How does a protein grip a surface where long, positively charged side chains lie right beside greasy ones? Charged groups give up water reluctantly unless they find a partner, while hydrophobic groups gain from being covered. Our target, a bacterial HicA family toxin from a type II toxin-antitoxin system, presents that mixture across its strands, loops and a helix. Every structure and effect we discuss is computed, with no input from binding measurements.

Here is the target: MKGNEFIKRVRKYARANGISFEWHPEMGRGSHGVLILGNHRTVVRNPKDELKTGTLSSMFNQLDLKKEDI

And here is the starting binder, a nanobody, numbered straight along its chain: EVQLQASGGGLVQAGGSLRLSCAASGSNFFILETAWYRQSPGKERELVAKSDDEKTEYADSVKGRFTISNDAAKNTVDLQMNSLKPEDTAVYYCNAYVFQRRRGGHSSYDVWGQGTQVTVSS

Structure prediction before any mutation:
Amino acid sequence: MKGNEFIKRVRKYARANGISFEWHPEMGRGSHGVLILGNHRTVVRNPKDELKTGTLSSMFNQLDLKKEDI
Amino acid sequence: EVQLQASGGGLVQAGGSLRLSCAASGSNFFILETAWYRQSPGKERELVAKSDDEKTEYADSVKGRFTISNDAAKNTVDLQMNSLKPEDTAVYYCNAYVFQRRRGGHSSYDVWGQGTQVTVSS
């Protein structure tokens, strides 16, 4: 899935579960932004690009999410 | 403002090991990237190791001997230095790129720790 789709799905999950959500695009070091879900964060690099399997798995772990949650 | 405090430097014989530690403190922040730099007298500060969520990079001169690691729960970044050589003698500096939420906004910026001396005797 693309980074923008991941952001969109996490936003829907946060709203459905009453968890705080923040998305901060482009933080000054390349084409990446900071996604905050509750007290967790992950970095989304090149949101228009396809996320690799290993990167996506790491992002789920950082946000304390399972694949089935989104 | 986020602050970094480095520790673990000292004197060691060649072939020995040291572990440097760097602790971040502050409120409402996340660490995005971590690094260790070093500076020998008369030389420019050089990158030793850096890490983010996707990759870890090492200077060629330390590859295979040094390991950078971090603990997000403790907000620490460590540098394990093995097989030390006299040419590793330098002041070592930790660096973190942080995201911090503040009243009315947020910011991201580099934070530097104080230097810690590492001296490797032959």
């Amino acid at each position: 899935m693309k980074g923008n789709e991941f952001i969109k799905r996490v936003r829907k999950y946060a709203r459905a579960n009453g968890i705080s959500f923040e998305w901060h695009p482009e933080m000054g070091r390349g084409s990446h932004g900071v996604l905050i879900l509750g007290n967790h964060r992950t970095v989304v690099r090149n949101p228009k690009d396809e996320l690799k399997t290993g990167t996506l798995s790491s992002m789920f772990n950082q946000l304390d999410l399972k694949k089935e949650d989104i | 403002e986020v602050q970094l405090q480095a520790s673990g430097g000292g004197l060691v014989q060649a072939g020995g090991s040291l572990r440097l530690s760097c602790a971040a403190s502050g409120s409402n922040f996340f660490i995005l990237e971590t690094a260790w730099y070093r500076q020998s007298p008369g030389k420019e500060r050089e990158l030793v190791a850096k890490s983010d969520d996707e990759k870890t990079e090492y200077a060629d001169s330390v590859k295979g001997r040094f390991t950078i690691s971090n603990d997000a729960a403790k907000n620490t970044v460590d540098l394990q230095m093995n097989s030390l050589k006299p040419e590793d003698t330098a002041v070592y500096y930790c660096n973190a790129y942080v995201f911090q939420r503040r009243r009315g906004g947020h910011s991201s910026y580099d934070v530097w720790g104080q230097g810690t001396q590492v001296t490797v005797s032959s």

At the outset, the binder's Phe30, Leu32 and Phe99 rest on the target's strands, with Phe99 also reaching a loop. Its acidic residues meet the target's Arg29, Arg41 and Arg45, and its Arg101 pairs with the target's Glu22. Each trial is compared with the current lead, which for now is this design.

Trial 1, F99P, is predicted to diminish binding. The binder's Phe99, in CDR3, lies against the target's His24, Met27 and Ile36; with proline, no reliable bound arrangement emerges. Proline covers less surface and constrains the backbone, and either could be responsible.

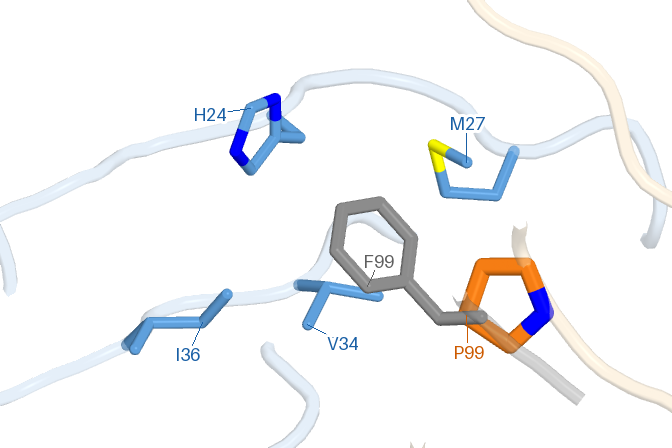
F99P is overlaid on the earlier pose beside the target's His24, Met27, Val34 and Ile36, with the old side chain gray, the new one orange and target residues blue. Only one of the repeated predictions is pictured each time, with dashes for its possible hydrogen bonds; the discussion ignores those that don't recur across predictions.

In trial 2, D53G/G105S, predicted binding also falls. The binder's Asp53, in CDR2, forms a salt bridge with the target's Arg41 and a hydrogen bond to Gln62, while Gly105 in CDR3 has no lasting partner. The variant's placement is uncertain. Losing the carboxylate is a plausible cause, but we cannot separate the changes.

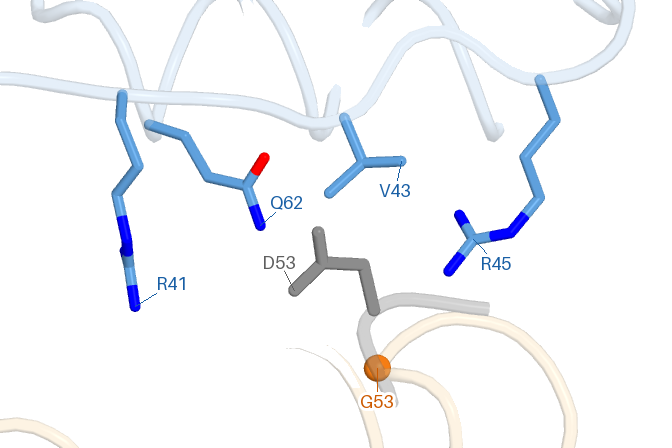
D53G is shown with the target's Arg41, Val43, Arg45 and Gln62.

Trial 3 brings F99S, which is predicted to diminish binding. Small, polar serine replaces the ring that covered the target's His24, Met27 and Ile36, and again the model cannot settle on a complex. Since serine lacks proline's backbone constraint, the missing hydrophobic surface looks like the common cause.

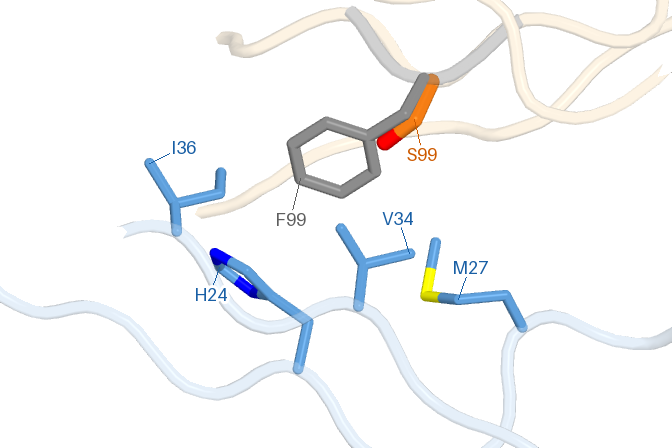
F99S is overlaid on the earlier pose, near the target's His24, Met27, Val34 and Ile36.

With F30M in trial 4, modelled binding weakens. The binder's Phe30, in CDR1, sits against the target's Ile36, Asn39 and Arg41, whereas the methionine variant has no dependable position. Methionine is hydrophobic too, so the ring's flat, rigid face may be what matters.

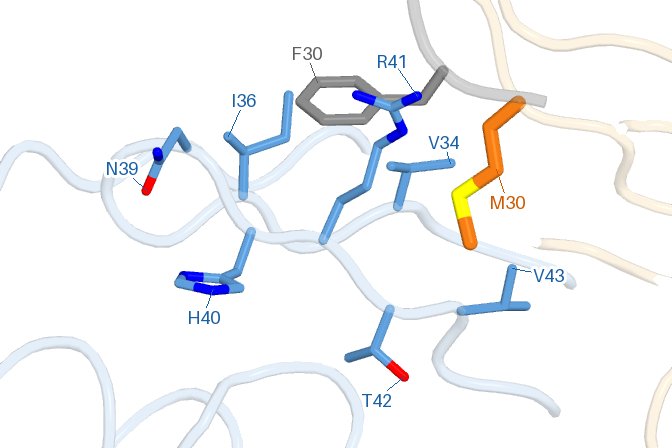
F30M appears among the target's Val34, Ile36, Asn39, His40 and Arg41.

Trial 5, K55E/G105S, is predicted to boost binding, and both changes enter the current lead. Neither position, in CDR2 or CDR3, holds onto the target before or after. Elsewhere, the binder's Glu33, Asp53 and Tyr97 settle against the target's Arg29, Gln62 and Gly28, respectively. Tyr97 loses its hydrogen bond to the target's Met27 backbone, and the binder's His106 leaves that methionine. Trading lysine for glutamate could suit an arginine-rich surface, though neither change can claim the credit alone.

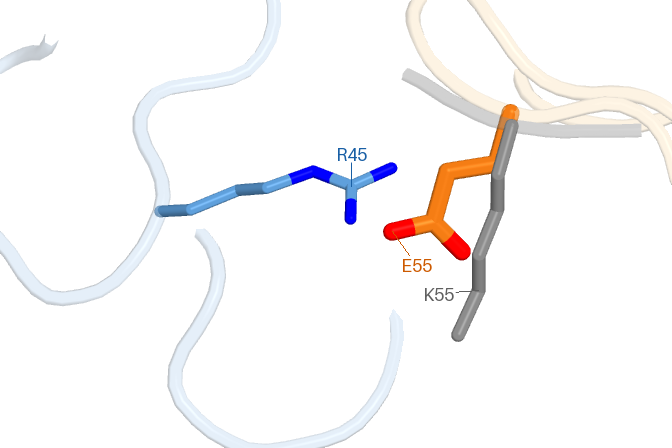
K55E is drawn with the target's Arg45.

For trial 6, R101P, the prediction is sharply diminished binding. The binder's Arg101, in CDR3, makes a salt bridge with the target's Glu22, and the proline variant yields no trustworthy complex. Proline removes the charge and may also bend the loop away from its other partners.

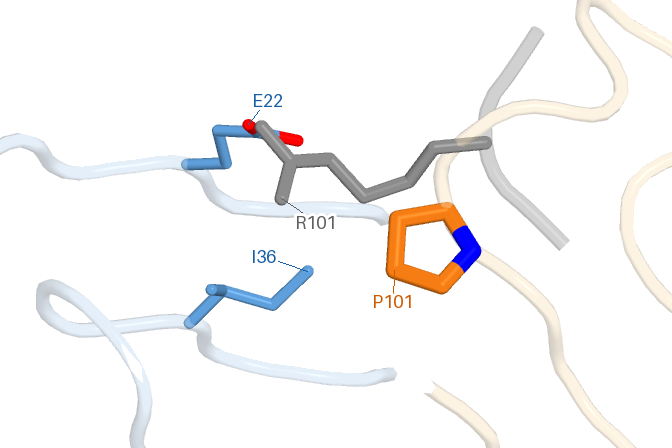
R101P is shown near the target's Glu22 and Ile36.

Trial 7 is Y97F, predicted to boost binding and carried forward. Both rings at this CDR3 position lie against the target's Gly28 and Arg29, so the contacts alone do not explain the gain. Recall, though, that the tyrosine's hydrogen bond disappeared in trial 5. Removing an unpaired hydroxyl may make the ring easier to bury.

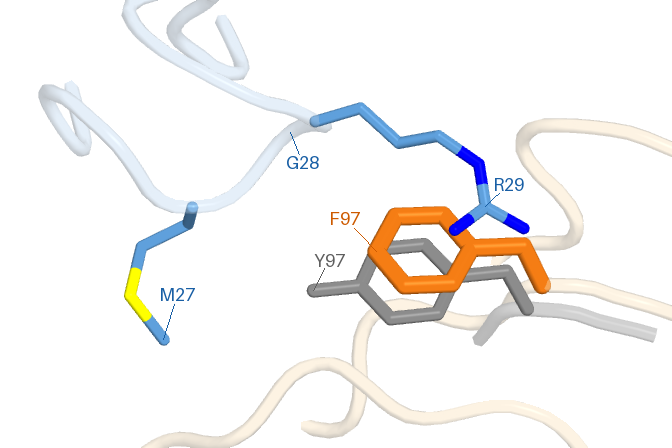
Y97F sits beside the target's Met27, Gly28 and Arg29.

In trial 8, F30I is predicted to diminish binding greatly. The binder's ring had covered the target's Ile36, Asn39 and Arg41; with branched isoleucine, the binding mode becomes unclear. Taken with methionine, this suggests that an aliphatic side chain cannot reproduce the aromatic fit.

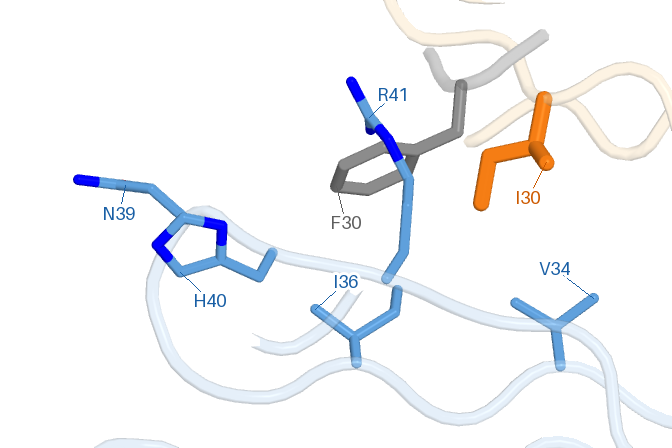
F30I is drawn with the target's Val34, Ile36, Asn39, His40 and Arg41.

Trial 9, D53K, lowers predicted binding. The binder's Asp53 pairs with the target's Arg41 and hydrogen-bonds to Gln62 and, through backbone, to Ser58. Lysine gives these up and lies against Arg41, positive beside positive, where repulsion is the likely penalty. The binder's Ser108 gains contact with the target's Met27, but its Leu32 and Glu54 no longer nestle against Arg41 and Arg45.

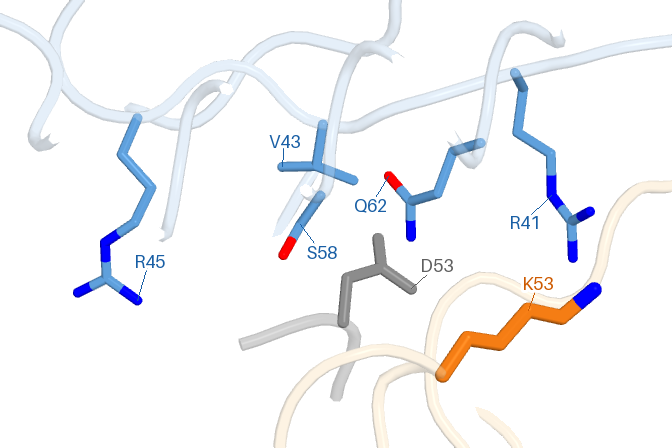
D53K is shown with the target's Arg41, Val43, Arg45, Ser58 and Gln62.

H106R, in trial 10, is predicted to boost binding and joins the current lead. The CDR3 histidine rests on the target's His24. Arginine keeps that contact and adds a salt bridge to Glu22, probably thanks to its length and dependable charge. The binder's Phe30 and Ser108 also pick up the target's His40 and Met27, while its Asp53 loses the bond to Ser58 and its Arg101 comes off Ile36.

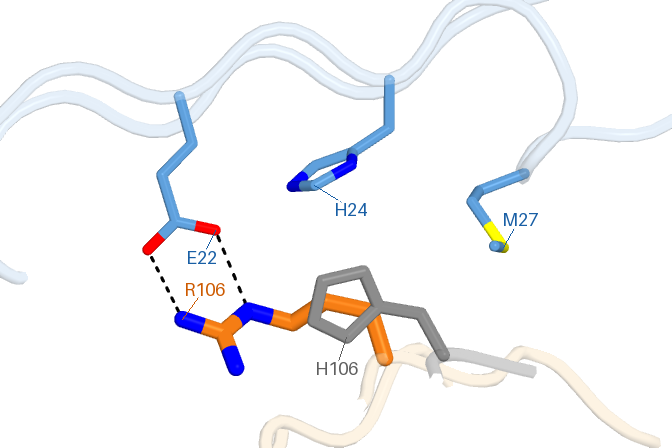
H106R appears with the target's Glu22, His24 and Met27.

Trial 11 combines I31S/D53E, and computed binding drops. The binder's position 31, in CDR1, retains its backbone hydrogen bond to the target's Arg41, and glutamate at 53 keeps aspartate's links to Arg41 and Gln62. The contacts leave this loss unexplained, and either change could be behind it.

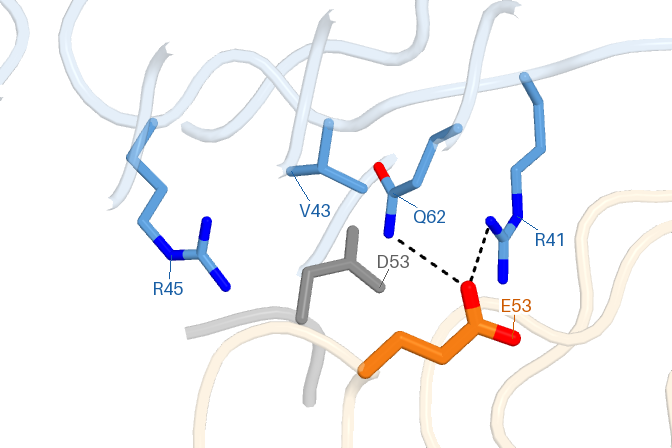
D53E is drawn near the target's Arg41, Val43, Arg45 and Gln62.

In trial 12, S108M is predicted to diminish binding severely. The binder's Ser108, in CDR3, touches the target's Met27 and hydrogen-bonds to its backbone. Methionine still touches Met27 and reaches Val34, but forfeits the bond. Its bulk may also nudge the partners apart, since the binder's Leu32, Glu33 and Glu54 lose close packing with the target's Arg41, Arg29 and Arg45, respectively.

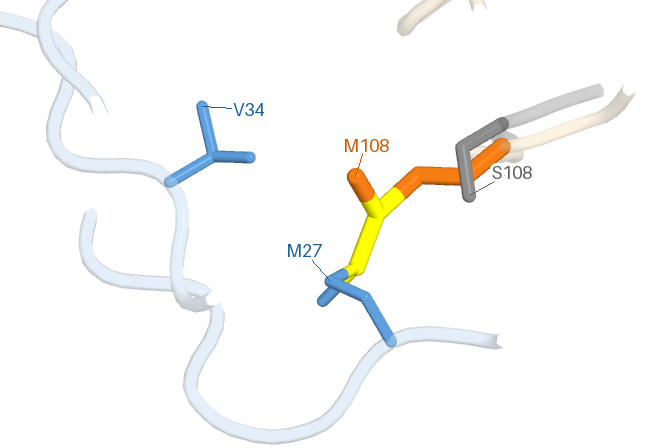
S108M is shown beside the target's Met27 and Val34.

Trial 13, I31L, leaves predicted binding essentially unchanged, and the current lead stands. The hydrogen bond to the target's Arg41 comes from the binder's backbone, which leucine supplies equally well. A new bond from the binder's Asp53 to the target's Val43 backbone brings no evident advantage.

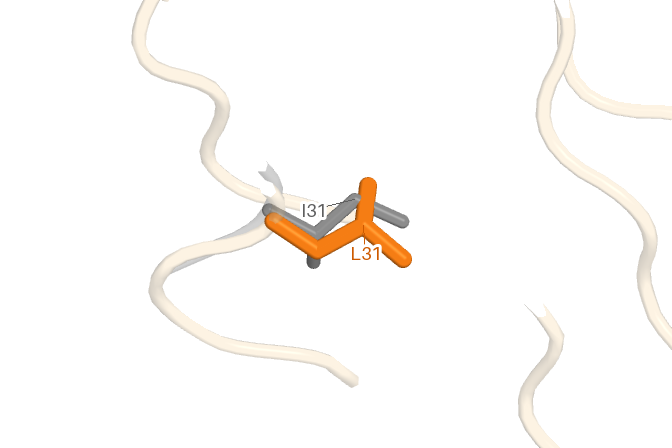
I31L is shown with no target residue near enough to draw.

With D52S in trial 14, predicted binding holds about level, so we keep aspartate. The binder's Asp52, in CDR2, has a salt bridge to the target's Arg45, while serine makes no persistent contact. That bridge seems dispensable, perhaps because the binder's Glu54 also pairs with Arg45.

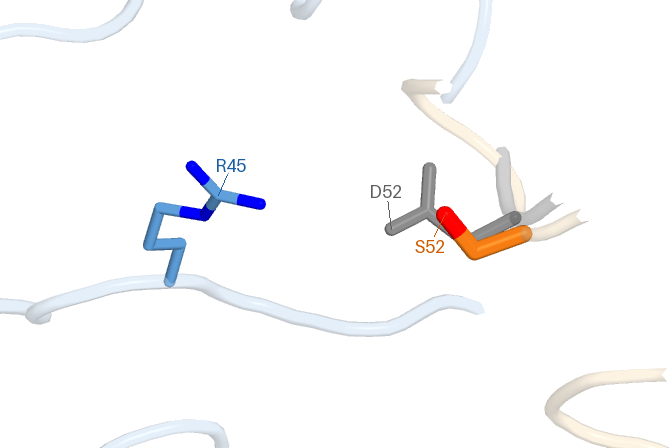
D52S is drawn with the target's Arg45.

Trial 15, F30D/F97W, is predicted to diminish binding by a wide margin. The binder's Phe30 covers the target's Ile36 and the stretch from Asn39 to Arg41, and its Phe97 lies on Gly28 and Arg29. The variant has no convincing docked arrangement. Losing the ring at 30 fits the earlier results, so we cannot judge tryptophan at 97 by itself.

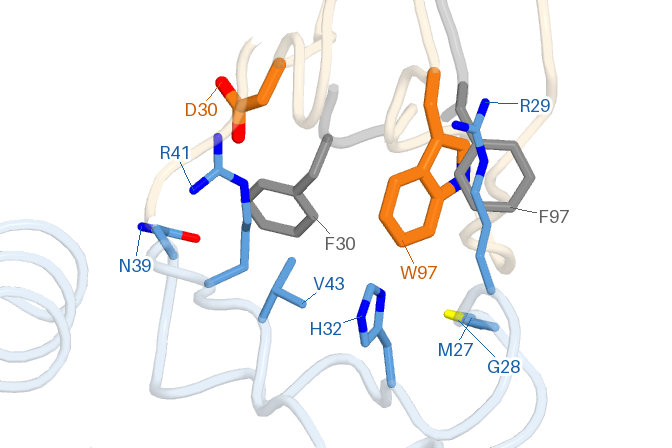
F30D/F97W is shown with target residues including Gly28, Arg29, Asn39 and Arg41.

For D53R/S108D, trial 16, modelled binding falls steeply. The binder's Asp53 had engaged the target's Arg41 and Gln62, and its Ser108 the Met27 backbone, but now the complex is poorly defined. Arginine could repel Arg41, and aspartate may be costly to bury beside Met27; their shares are unknown.

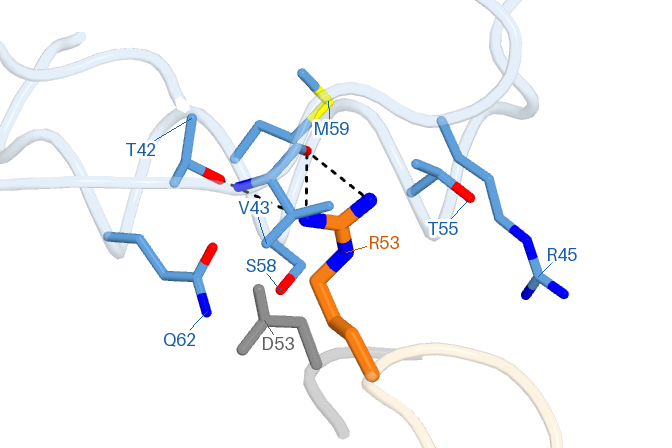
D53R appears near the target's Val43, Arg45, Ser58 and Gln62, among others.

Trial 17, E54Q/S108T, is predicted to boost binding and becomes the current lead. The binder's Glu54, in CDR2, has a salt bridge to the target's Arg45 and a hydrogen bond to Thr55. Glutamine instead hydrogen-bonds to Thr42, Arg45, Gln62 and the Val43 backbone, while lying against Thr55, Ser58 and Met59 on the helix. An amide both donates and accepts hydrogen bonds, which may suit this spot between strand and helix. Threonine at 108 preserves serine's contacts with Met27.

Nearby, the binder's Glu55 moves against the target's Arg45, and its Asp52 and Asp53 gain backbone bonds with Gln62 and Ser58. Asp53 loses its hydrogen bond to Gln62, and the binder's Leu32 leaves Arg41. The new contacts cluster around glutamine, but the gain belongs to both changes together.

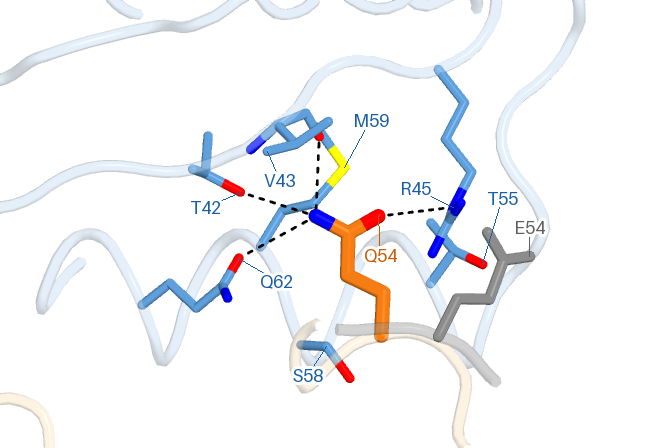
E54Q is shown with the target's Thr42, Val43, Arg45, Thr55, Ser58, Met59 and Gln62.

That gives us the best design overall, carrying E54Q/K55E/Y97F/G105S/H106R/S108T. It is predicted to bind far more strongly than the starting nanobody, with a confidently modelled interface.

Its sequence is: EVQLQASGGGLVQAGGSLRLSCAASGSNFFILETAWYRQSPGKERELVAKSDDQETEYADSVKGRFTISNDAAKNTVDLQMNSLKPEDTAVYYCNAFVFQRRRGSRSTYDVWGQGTQVTVSS

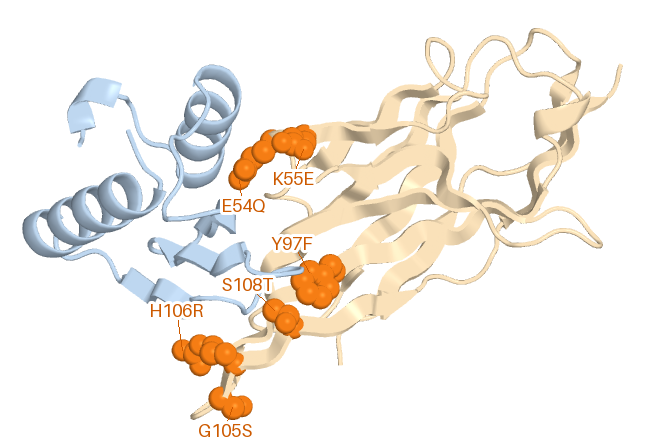
The final complex has the target in pale blue, the binder in pale orange and the changed side chains as orange spheres.

So what does this target want? The predictions favor phenylalanine at binder positions 30 and 99, covering the surface around the target's Ile36, and at 97, against Gly28 and Arg29. They favor charges matched locally: the binder's Asp53 opposite Arg41, its Arg101 and Arg106 opposite Glu22, and its Glu55 beside Arg45. The binder's Glu33 and Asp110 pair with Arg29, though neither is tested. The best model also places glutamine at 54 between strand and helix, and a small hydroxyl-bearing residue at 108 against the Met27 backbone.

Position 52 appears tolerant of serine, and 31 of leucine. The predictions argue against removing the ring at 30 or 99, and against positive charge at 53, proline at 101 or a long hydrophobic side chain at 108.